Client: The target is a bacterial PIN domain-containing protein: MTHSVLLDTSFFIRLLNDEDPLHQNARDYFRYFLESDINIKTSTISIAEYCVGGALNELPLMNIQVLPFNLDHAKRTGEFAKAIFEEKNISREDLKPRAIIPNDSKLFAQADCDKSIAFFVTSDSRSMKTHKMLSKRIKPSFEIIDINIPYDRQFGILDLK

The starting binder is a nanobody: EVQLLESGGGEVQPGGSLRLSCAASGFTFSDSAMSWYRQAPGKQREWVSVITSRGYTLYAESVKGRFTISRDNAKNTLYLQMSSLRAEDTAVYYCARNDSPRIFTDYSSWGQGTLVTVKP

Predicted complex (target, then binder):
Amino acid sequence: MTHSVLLDTSFFIRLLNDEDPLHQNARDYFRYFLESDINIKTSTISIAEYCVGGALNELPLMNIQVLPFNLDHAKRTGEFAKAIFEEKNISREDLKPRAIIPNDSKLFAQADCDKSIAFFVTSDSRSMKTHKMLSKRIKPSFEIIDINIPYDRQFGILDLK
Amino acid sequence: EVQLLESGGGEVQPGGSLRLSCAASGFTFSDSAMSWYRQAPGKQREWVSVITSRGYTLYAESVKGRFTISRDNAKNTLYLQMSSLRAEDTAVYYCARNDSPRIFTDYSSWGQGTLVTVKP
């Protein structure tokens, strides 16, 4: 069974800056995915975020499939954003047509719509909190790999019985 | 109440095969990611493999290509097919339920374990 991971902007920031505290973690996870024949994907939304401060040609796109944001993703984004707003007890007035939809909802919708995406890979604690809130109302089809946990601790030894 | 019961352990020669099972109850099995861990004598517990609710798998480097995790949601059962067994695979094997959408972040439910011994 071939499956995929979706990398967000926070992953690329860590991967591409060798002075970042999470650089080695990002490198280890990226190597694991490549060596395990796991398809690596990212969203045009994450690329847009990266390009605020970085250049497109810095991204390792030879090994990464770029996913455009389409109509199915937009519909699913609305469903996810609504569920998150309801969990936060945001009033109906705050759901005006001009409300800003967080990129997390868009990325989660892309991952959920792509049946091959098993894991969303991030270092962003805000994205993980958003996923937890969403999951109380709509369980997404993917799991999260949190790269704040070093590869060798997450896939290695636990101090448990 | 969540219950996980491992079985299928035993003694095997190097290069041999075993199939471990984990019978699960007390939760919606099909909605949970499930993992195998192992603990060798005198060592800390280490991760072996995970399977998500949709059937996607990850493996520790030490077992990749030799072990296969699988699940049967109709029987609420998790499996670990082990082949090409080595002496370093000798351990008590535990199944664990992942209670969080984050892989490996919270394991509140564990089985009692089943012993696998690979004899010289």
């Amino acid at each position: 069974m071939t499956h995929s991971v979706l990398l967000d902007t926070s992953f690329f920031i860590r991967l591409l800056n060798d002075e970042d505290p999470l650089h080695q973690n990002a490198r280890d996870y990226f190597r694991y995915f490549l060596e395990s024949d796991i398809n690596i994907k990212t969203s045009t939304i994450s690329i847009a975020e990266y390009c605020v401060g970085g250049a497109l040609n810095e991204l390792p796109l030879m090994n990464i499939q770029v996913l455009p944001f389409n109509l199915d993703h937009a519909k699913r984004t609305g469903e996810f954003a609504k569920a998150i707003f309801e969990e936060k007890n945001i009033s109906r007035e705050d759901l005006k047509p001009r409300a800003i939809i967080p990129n997390d909802s868009k990325l989660f919708a892309q991952a959920d719509c792509d049946k091959s995406i098993a894991f969303f890979v991030t270092s962003d604690s805000r994205s993980m909190k958003t996923h937890k809130m969403l999951s109380k109302r709509i369980k997404p089809s993917f799991e999260i790999i949190d790269i704040n946990i070093p590869y060798d601790r997450q896939f290695g030894i636990l101090d448990l019985k | 109440e969540v219950q996980l019961l491992e079985s299928g352990g035993g003694e095997v020669q190097p290069g041999g095969s075993l199939r471990l099972s984990c019978a699960a109850s007390g939760f919606t099995f099909s909605d949970s990611a499930m993992s195998w861990y192992r603990q060798a004598p005198g060592k800390q517990r280490e991760w072996v493999s995970v399977i998500t609710s949709r059937g996607y798998t990850l493996y520790a480097e030490s077992v990749k290509g030799r072990f296969t995790i699988s699940r049967d949601n109709a029987k609420n059962t998790l499996y670990l097919q082990m082949s090409s067994l080595r002496a370093e695979d000798t351990a008590v094997y535990y199944c664990a339920r992942n209670d969080s959408p984050r892989i490996f972040t919270d394991y509140s439910s564990w089985g009692q374990g089943t012993l696998v011994t690979v004899k010289p």

What does the site look like?

Consultant: The structures and binding effects here are all predicted, and none is measured. Numbering runs sequentially along each chain, with no antibody scheme. The binder's CDR3 pairs its backbone with the target strand at I144, CDR2 covers target F119, and the framework meets target F155, L158 and L160. Each step makes swaps in the template, meaning the best design so far.

Client: Does S100G cost us anything in binding?

Consultant: No, it gains predicted binding and becomes the template. This CDR3 position only grazes target E143 before and after, while binder L58 loses packing on target F155, and binder R102 on target I144. The contacts don't explain the gain, though glycine may let the loop bend more comfortably.

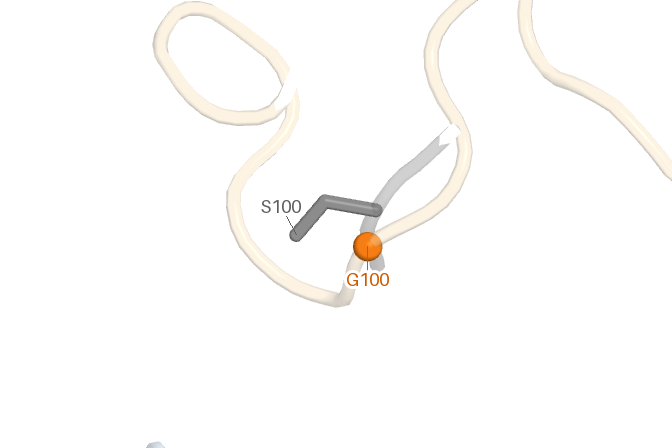
S100G, with the old side chain gray and the new orange; target residues, blue in close-ups, are too distant to appear. Dashes in these pictures mark polar contacts in a single prediction; a bond that most other predictions lack is treated as absent in the text.

Client: Would adding S32Y improve our hit?

Consultant: Yes, a predicted improvement, and it carries forward. Neither serine nor tyrosine at this CDR1 position holds a steady target contact here, and binder T52 stops resting against target E143, so the cause is unclear.

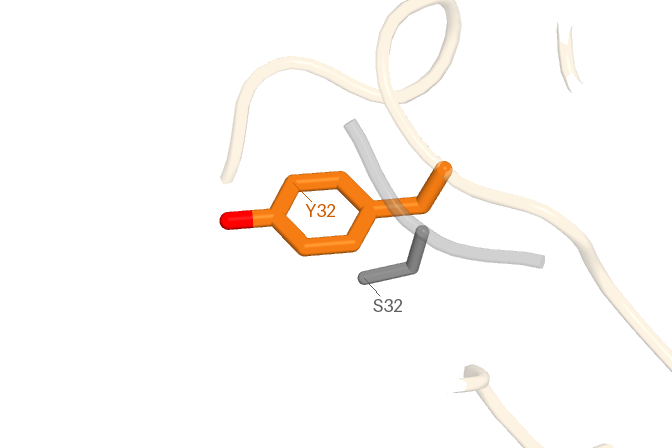
S32Y, with no target residue near enough to draw.

Client: We are deciding what to keep, so should T105M bind worse than the template?

Consultant: No, it should bind about the same, and the template stays. The CDR3 threonine rests against target I149, which methionine merely brushes, and binder R54 loses its hydrogen bond to target S141. Neither contact seems essential.

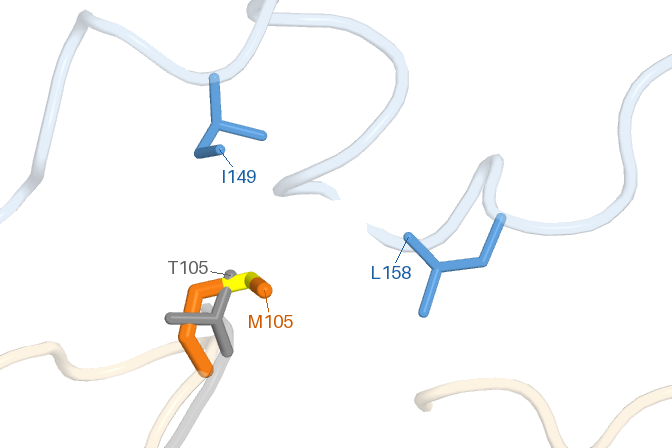
T105M beside target I149 and L158.

Client: In what direction, if any, would R102H move binding?

Consultant: Sharply downward, by prediction. This CDR3 arginine lies against target M128 and forms a salt bridge with target D146. Histidine keeps the packing, adds target I145 and I149, and hydrogen-bonds to the D146 backbone, but it is short and mostly neutral, and the bridge disappears. Binder R54 and Y56 also lose contacts. Extra packing apparently cannot replace the charge pair.

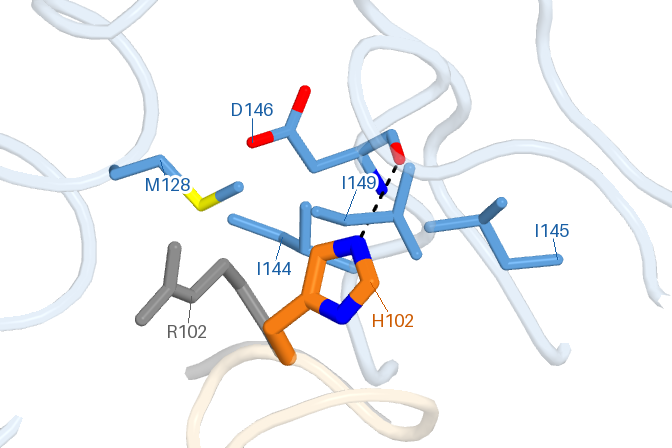
R102H among target M128, I144, I145, D146 and I149.

Client: Does R102G cost us anything?

Consultant: Yes, predicted binding drops. Glycine only skims target M128 and I144, and the salt bridge is again missing, a likely shared cause. Binder Y59 gains a backbone hydrogen bond to target Y151, but why glycine suffers less than histidine is uncertain.

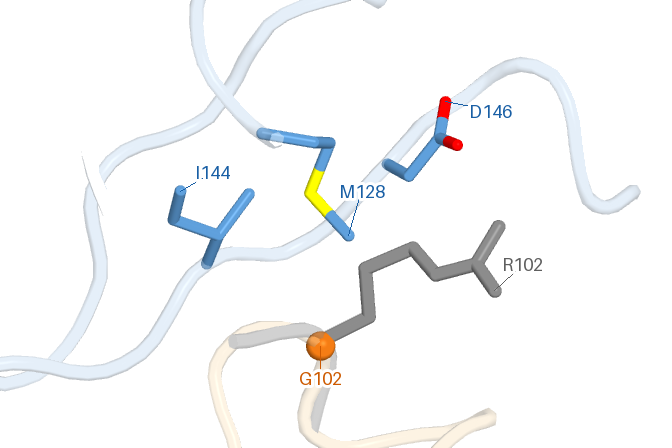
R102G with target M128, I144 and D146.

Client: Would moving to I103Y improve our hit?

Consultant: No, a large predicted setback. In CDR3, isoleucine nestles against target F119, E143 and I145 while its backbone pairs with target I144. The tyrosine variant cannot be placed reliably on the target. Its bulky ring plausibly overfills that space.

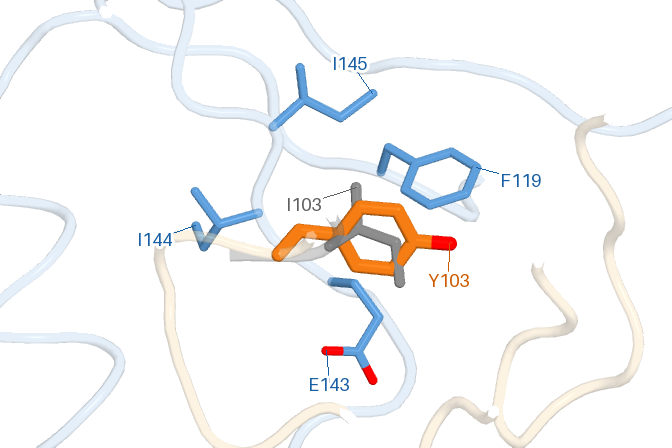
I103Y with target F119, E143, I144 and I145.

Client: Should I103L bind worse than the template?

Consultant: Yes, it is expected to bind far worse. Leucine keeps the same packing partners and backbone bond. Elsewhere, binder P101 loses target M128 and binder E61 gains target Y32, which hardly explains so large a drop. Perhaps isoleucine's branching next to the backbone, which favors an extended strand, matters as much as its hydrophobicity.

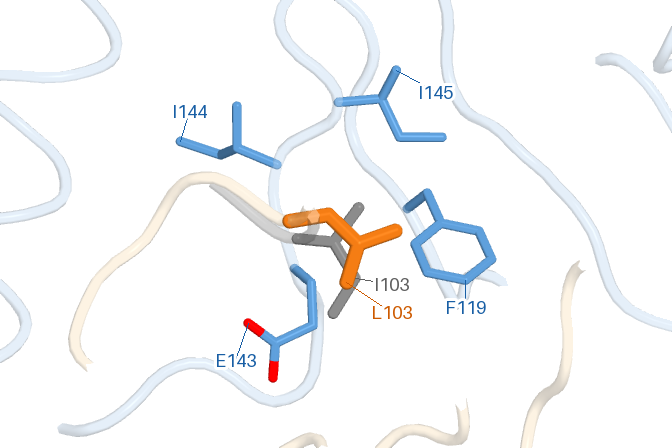
I103L with target F119, E143, I144 and I145.

Client: Which way, if any, would L58N move binding?

Consultant: Steeply downward in the prediction. The CDR2 leucine sits against target F119, whereas the variant has no dependable bound arrangement. Asparagine is similar in size but polar, and an aromatic surface probably offers its amide little in return for shedding water.

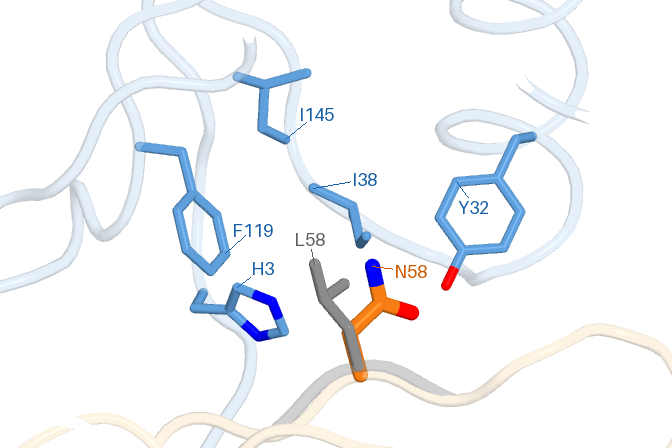
L58N laid onto the earlier design's pose, with target H3, Y32, I38, F119 and I145.

Client: Does R54K with I103P cost us binding?

Consultant: Yes, the predicted loss is large. In the template, CDR2's R54 leans on target K115 and hydrogen-bonds to target S141, while binder I103 pairs with the target strand. Lysine preserves the charge, but the variant's placement is too uncertain to read contacts, and this step cannot separate the swaps.

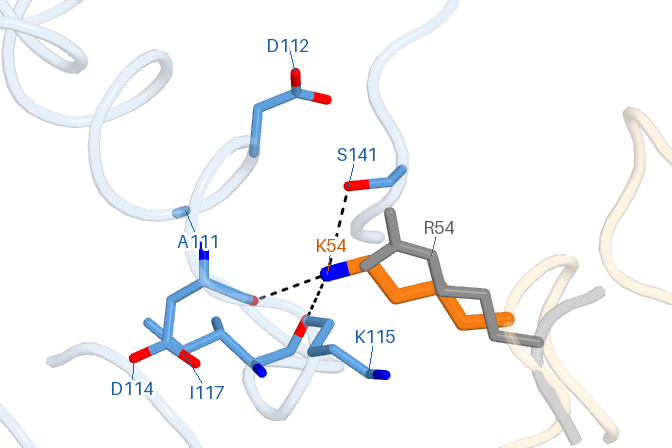
R54K with target A111, D112, D114, K115, I117 and S141.

Client: Would R54L with L58D improve our hit?

Consultant: No, a major computed setback, with no trustworthy complex. Leucine at 54 cannot make arginine's side-chain hydrogen bond, and aspartate at 58 brings charge to where leucine covers target F119. Either or both could be responsible.

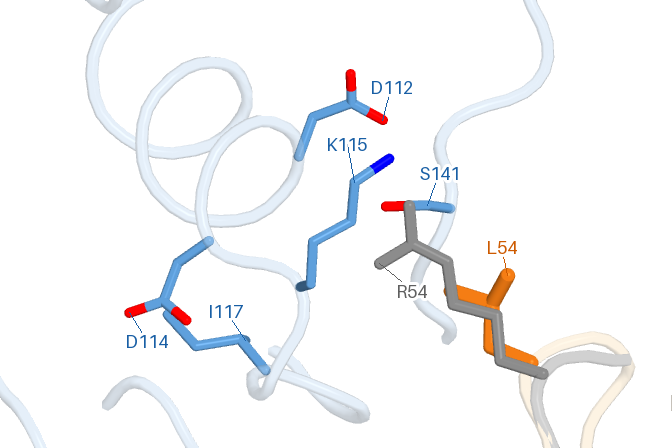
R54L laid onto the earlier design's pose, with target D112, D114, K115, I117 and S141.

Client: Should R54T with I103P bind worse than the template?

Consultant: Yes, far worse as modelled, and again without a reliable placement. Threonine lacks arginine's charge and its reach toward target K115 and S141. Since the lysine version fares similarly, suspicion falls on the proline they share.

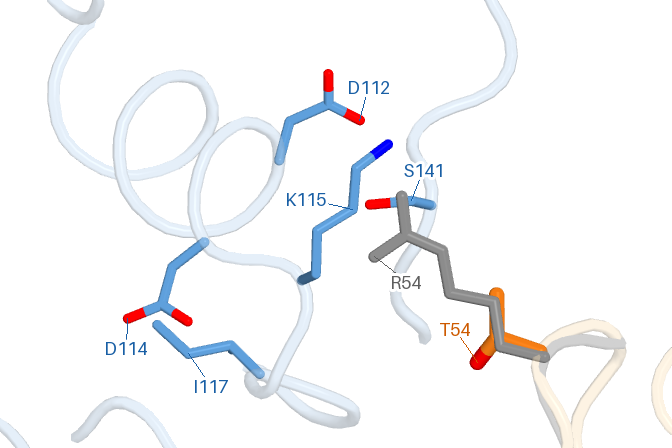
R54T laid onto the earlier design's pose, with target D112, D114, K115, I117 and S141.

Client: In what direction, if any, would I103P alone move binding?

Consultant: Far downward, by prediction, and no convincing complex emerges. Proline lacks a backbone NH and restricts the chain, so it probably disrupts pairing with target I144. It is damaging enough alone that the paired steps tell us little about R54K or R54T.

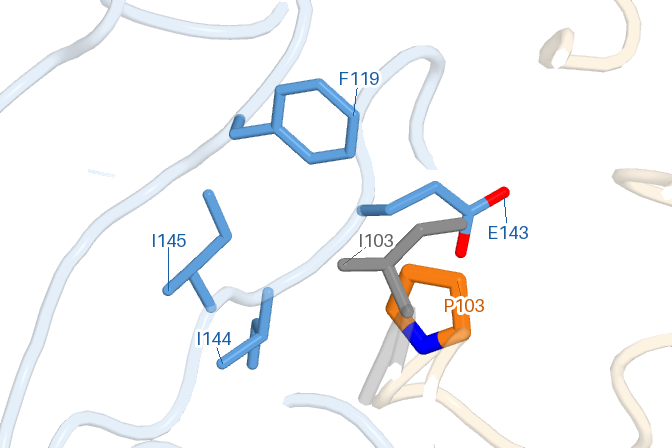
I103P with target F119, E143, I144 and I145.

Client: Does A33R cost us anything?

Consultant: Yes, a great deal of predicted binding. The CDR1 alanine scarcely reaches target E143, while arginine forms a salt bridge with it. Binder T52, E61 and K64 gain packing too, but binder P101 loses target M128 and H131, and binder R54 loses target K115. Fitting in the long side chain may displace the neighboring loops, outweighing the new charge pair.

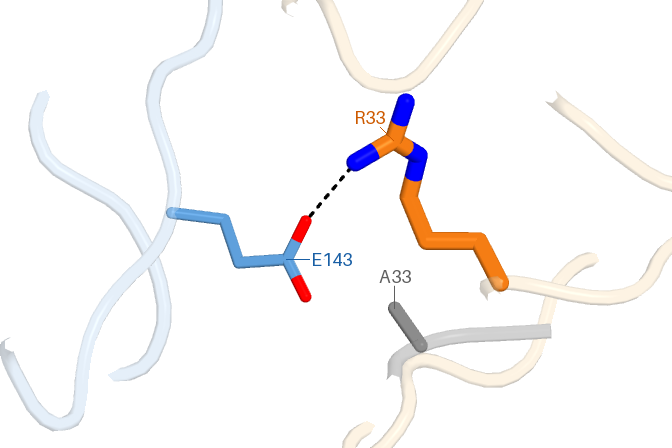
A33R beside target E143.

Client: Would T52V with Y56L improve our hit?

Consultant: Yes, a predicted improvement, and this CDR2 pair enters the template. Valine keeps threonine's contact with target F119, with a methyl replacing the hydroxyl. Tyrosine at 56 touches target H3, S116 and A118 and hydrogen-bonds to the K115 backbone. Leucine instead settles among target H3, I38, A118 and F119, its backbone bonding to H3. Binder R54 gives up its bond to target S141 but gains a backbone bond to target H3 and packing on D112. Better nonpolar coverage may be the reason, though neither swap can take the credit alone.

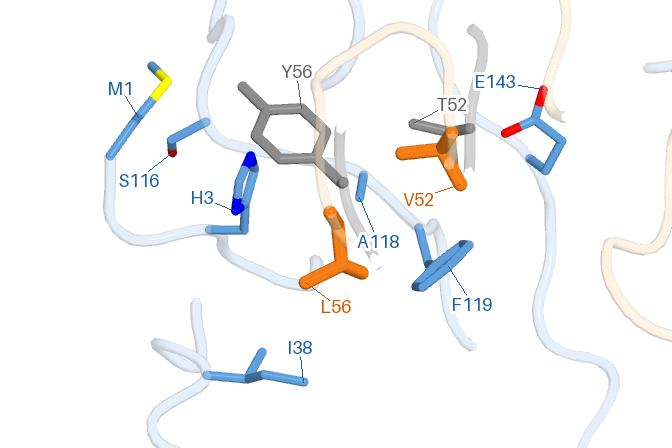
T52V and Y56L with target M1, H3, I38, S116, A118, F119 and E143.

Client: Should P101G bind worse than this template?

Consultant: Yes, it is predicted to. The CDR3 proline fits against target M128, H131 and K132. Glycine keeps the backbone pairing with target I144 and adds a backbone bond to H131, but that packing vanishes, and binder F104 loses target I145. The ring probably supplies both contact surface and rigidity.

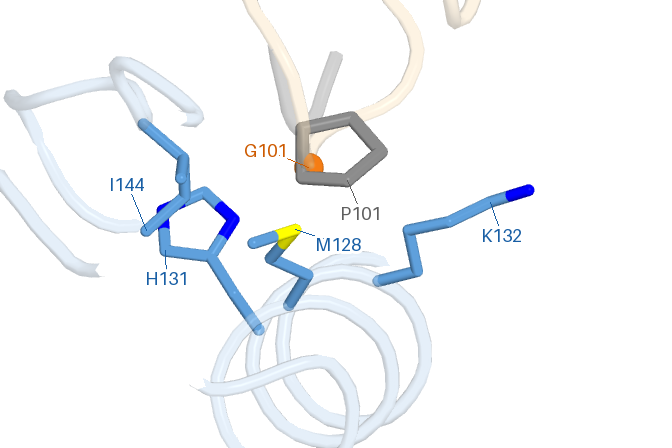
P101G with target M128, H131, K132 and I144.

Client: Which way, if any, would L56A with R102N move binding?

Consultant: Strongly downward, as computed. Alanine retains target H3 and F119 but loses I38, A118 and the backbone bond to H3. Asparagine makes only glancing contacts and has no salt bridge to target D146. Both loops give something up, so this step cannot apportion the loss.

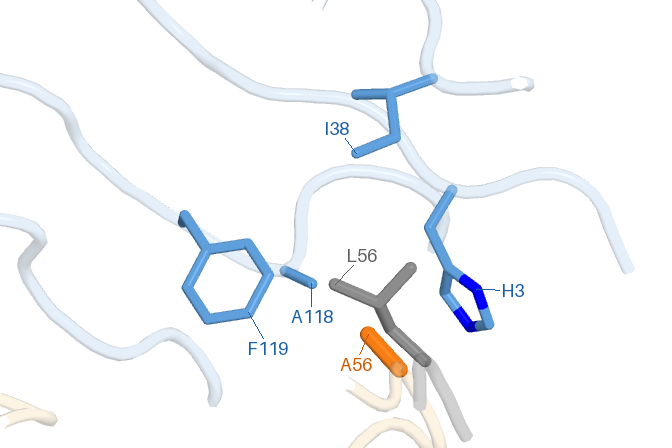
L56A with target H3, I38, A118 and F119.

Client: Does L56A alone cost us binding?

Consultant: Yes, predicted binding falls, though less steeply. Alanine sheds the same contacts, probably because it is too small to fill the patch, and new packing of binder A33 and V52 on target E143 does not compensate. The comparison suggests R102N adds its own penalty.

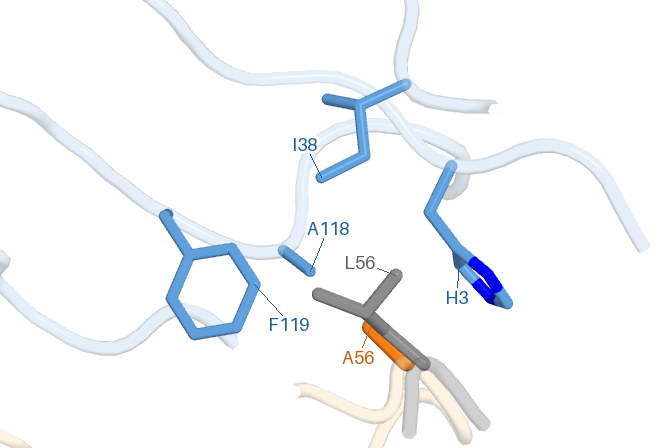
L56A alone, with target H3, I38, A118 and F119.

Client: Which design is best overall?

Consultant: The one carrying S32Y, T52V, Y56L and S100G, predicted to bind far better than the start, with a confidently modelled interface: EVQLLESGGGEVQPGGSLRLSCAASGFTFSDYAMSWYRQAPGKQREWVSVIVSRGLTLYAESVKGRFTISRDNAKNTLYLQMSSLRAEDTAVYYCARNDGPRIFTDYSSWGQGTLVTVKP

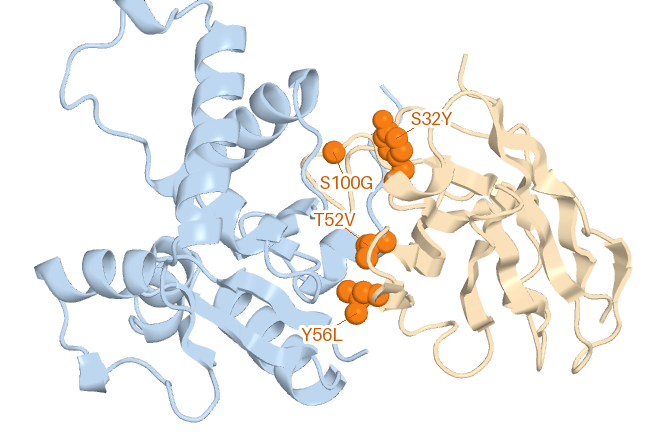
The final complex, with the target pale blue, the binder pale orange and side chains that differ from the start as orange spheres.

Client: So what does this target want from a binder?

Consultant: The predictions favor a CDR3 whose backbone pairs with target I144, with proline at 101 against target M128 and H131, arginine at 102 reaching target D146, and specifically isoleucine at 103. In CDR2 they favor medium-sized nonpolar side chains around target F119: leucine at 58, and valine at 52 together with leucine at 56. They also prefer glycine at binder 100 and tyrosine at binder 32, for unclear reasons, although that tyrosine meets target K139 in the final complex. Binder R54 bonds to the target backbone around D112, and binder W47 and F104 cover target F155, but no step isolates their contributions.

They disfavor removing the charge at binder 102, reshaping 103, making 58 polar, shrinking 56 or 101, and putting arginine at 33, even where the swap creates attractive new contacts.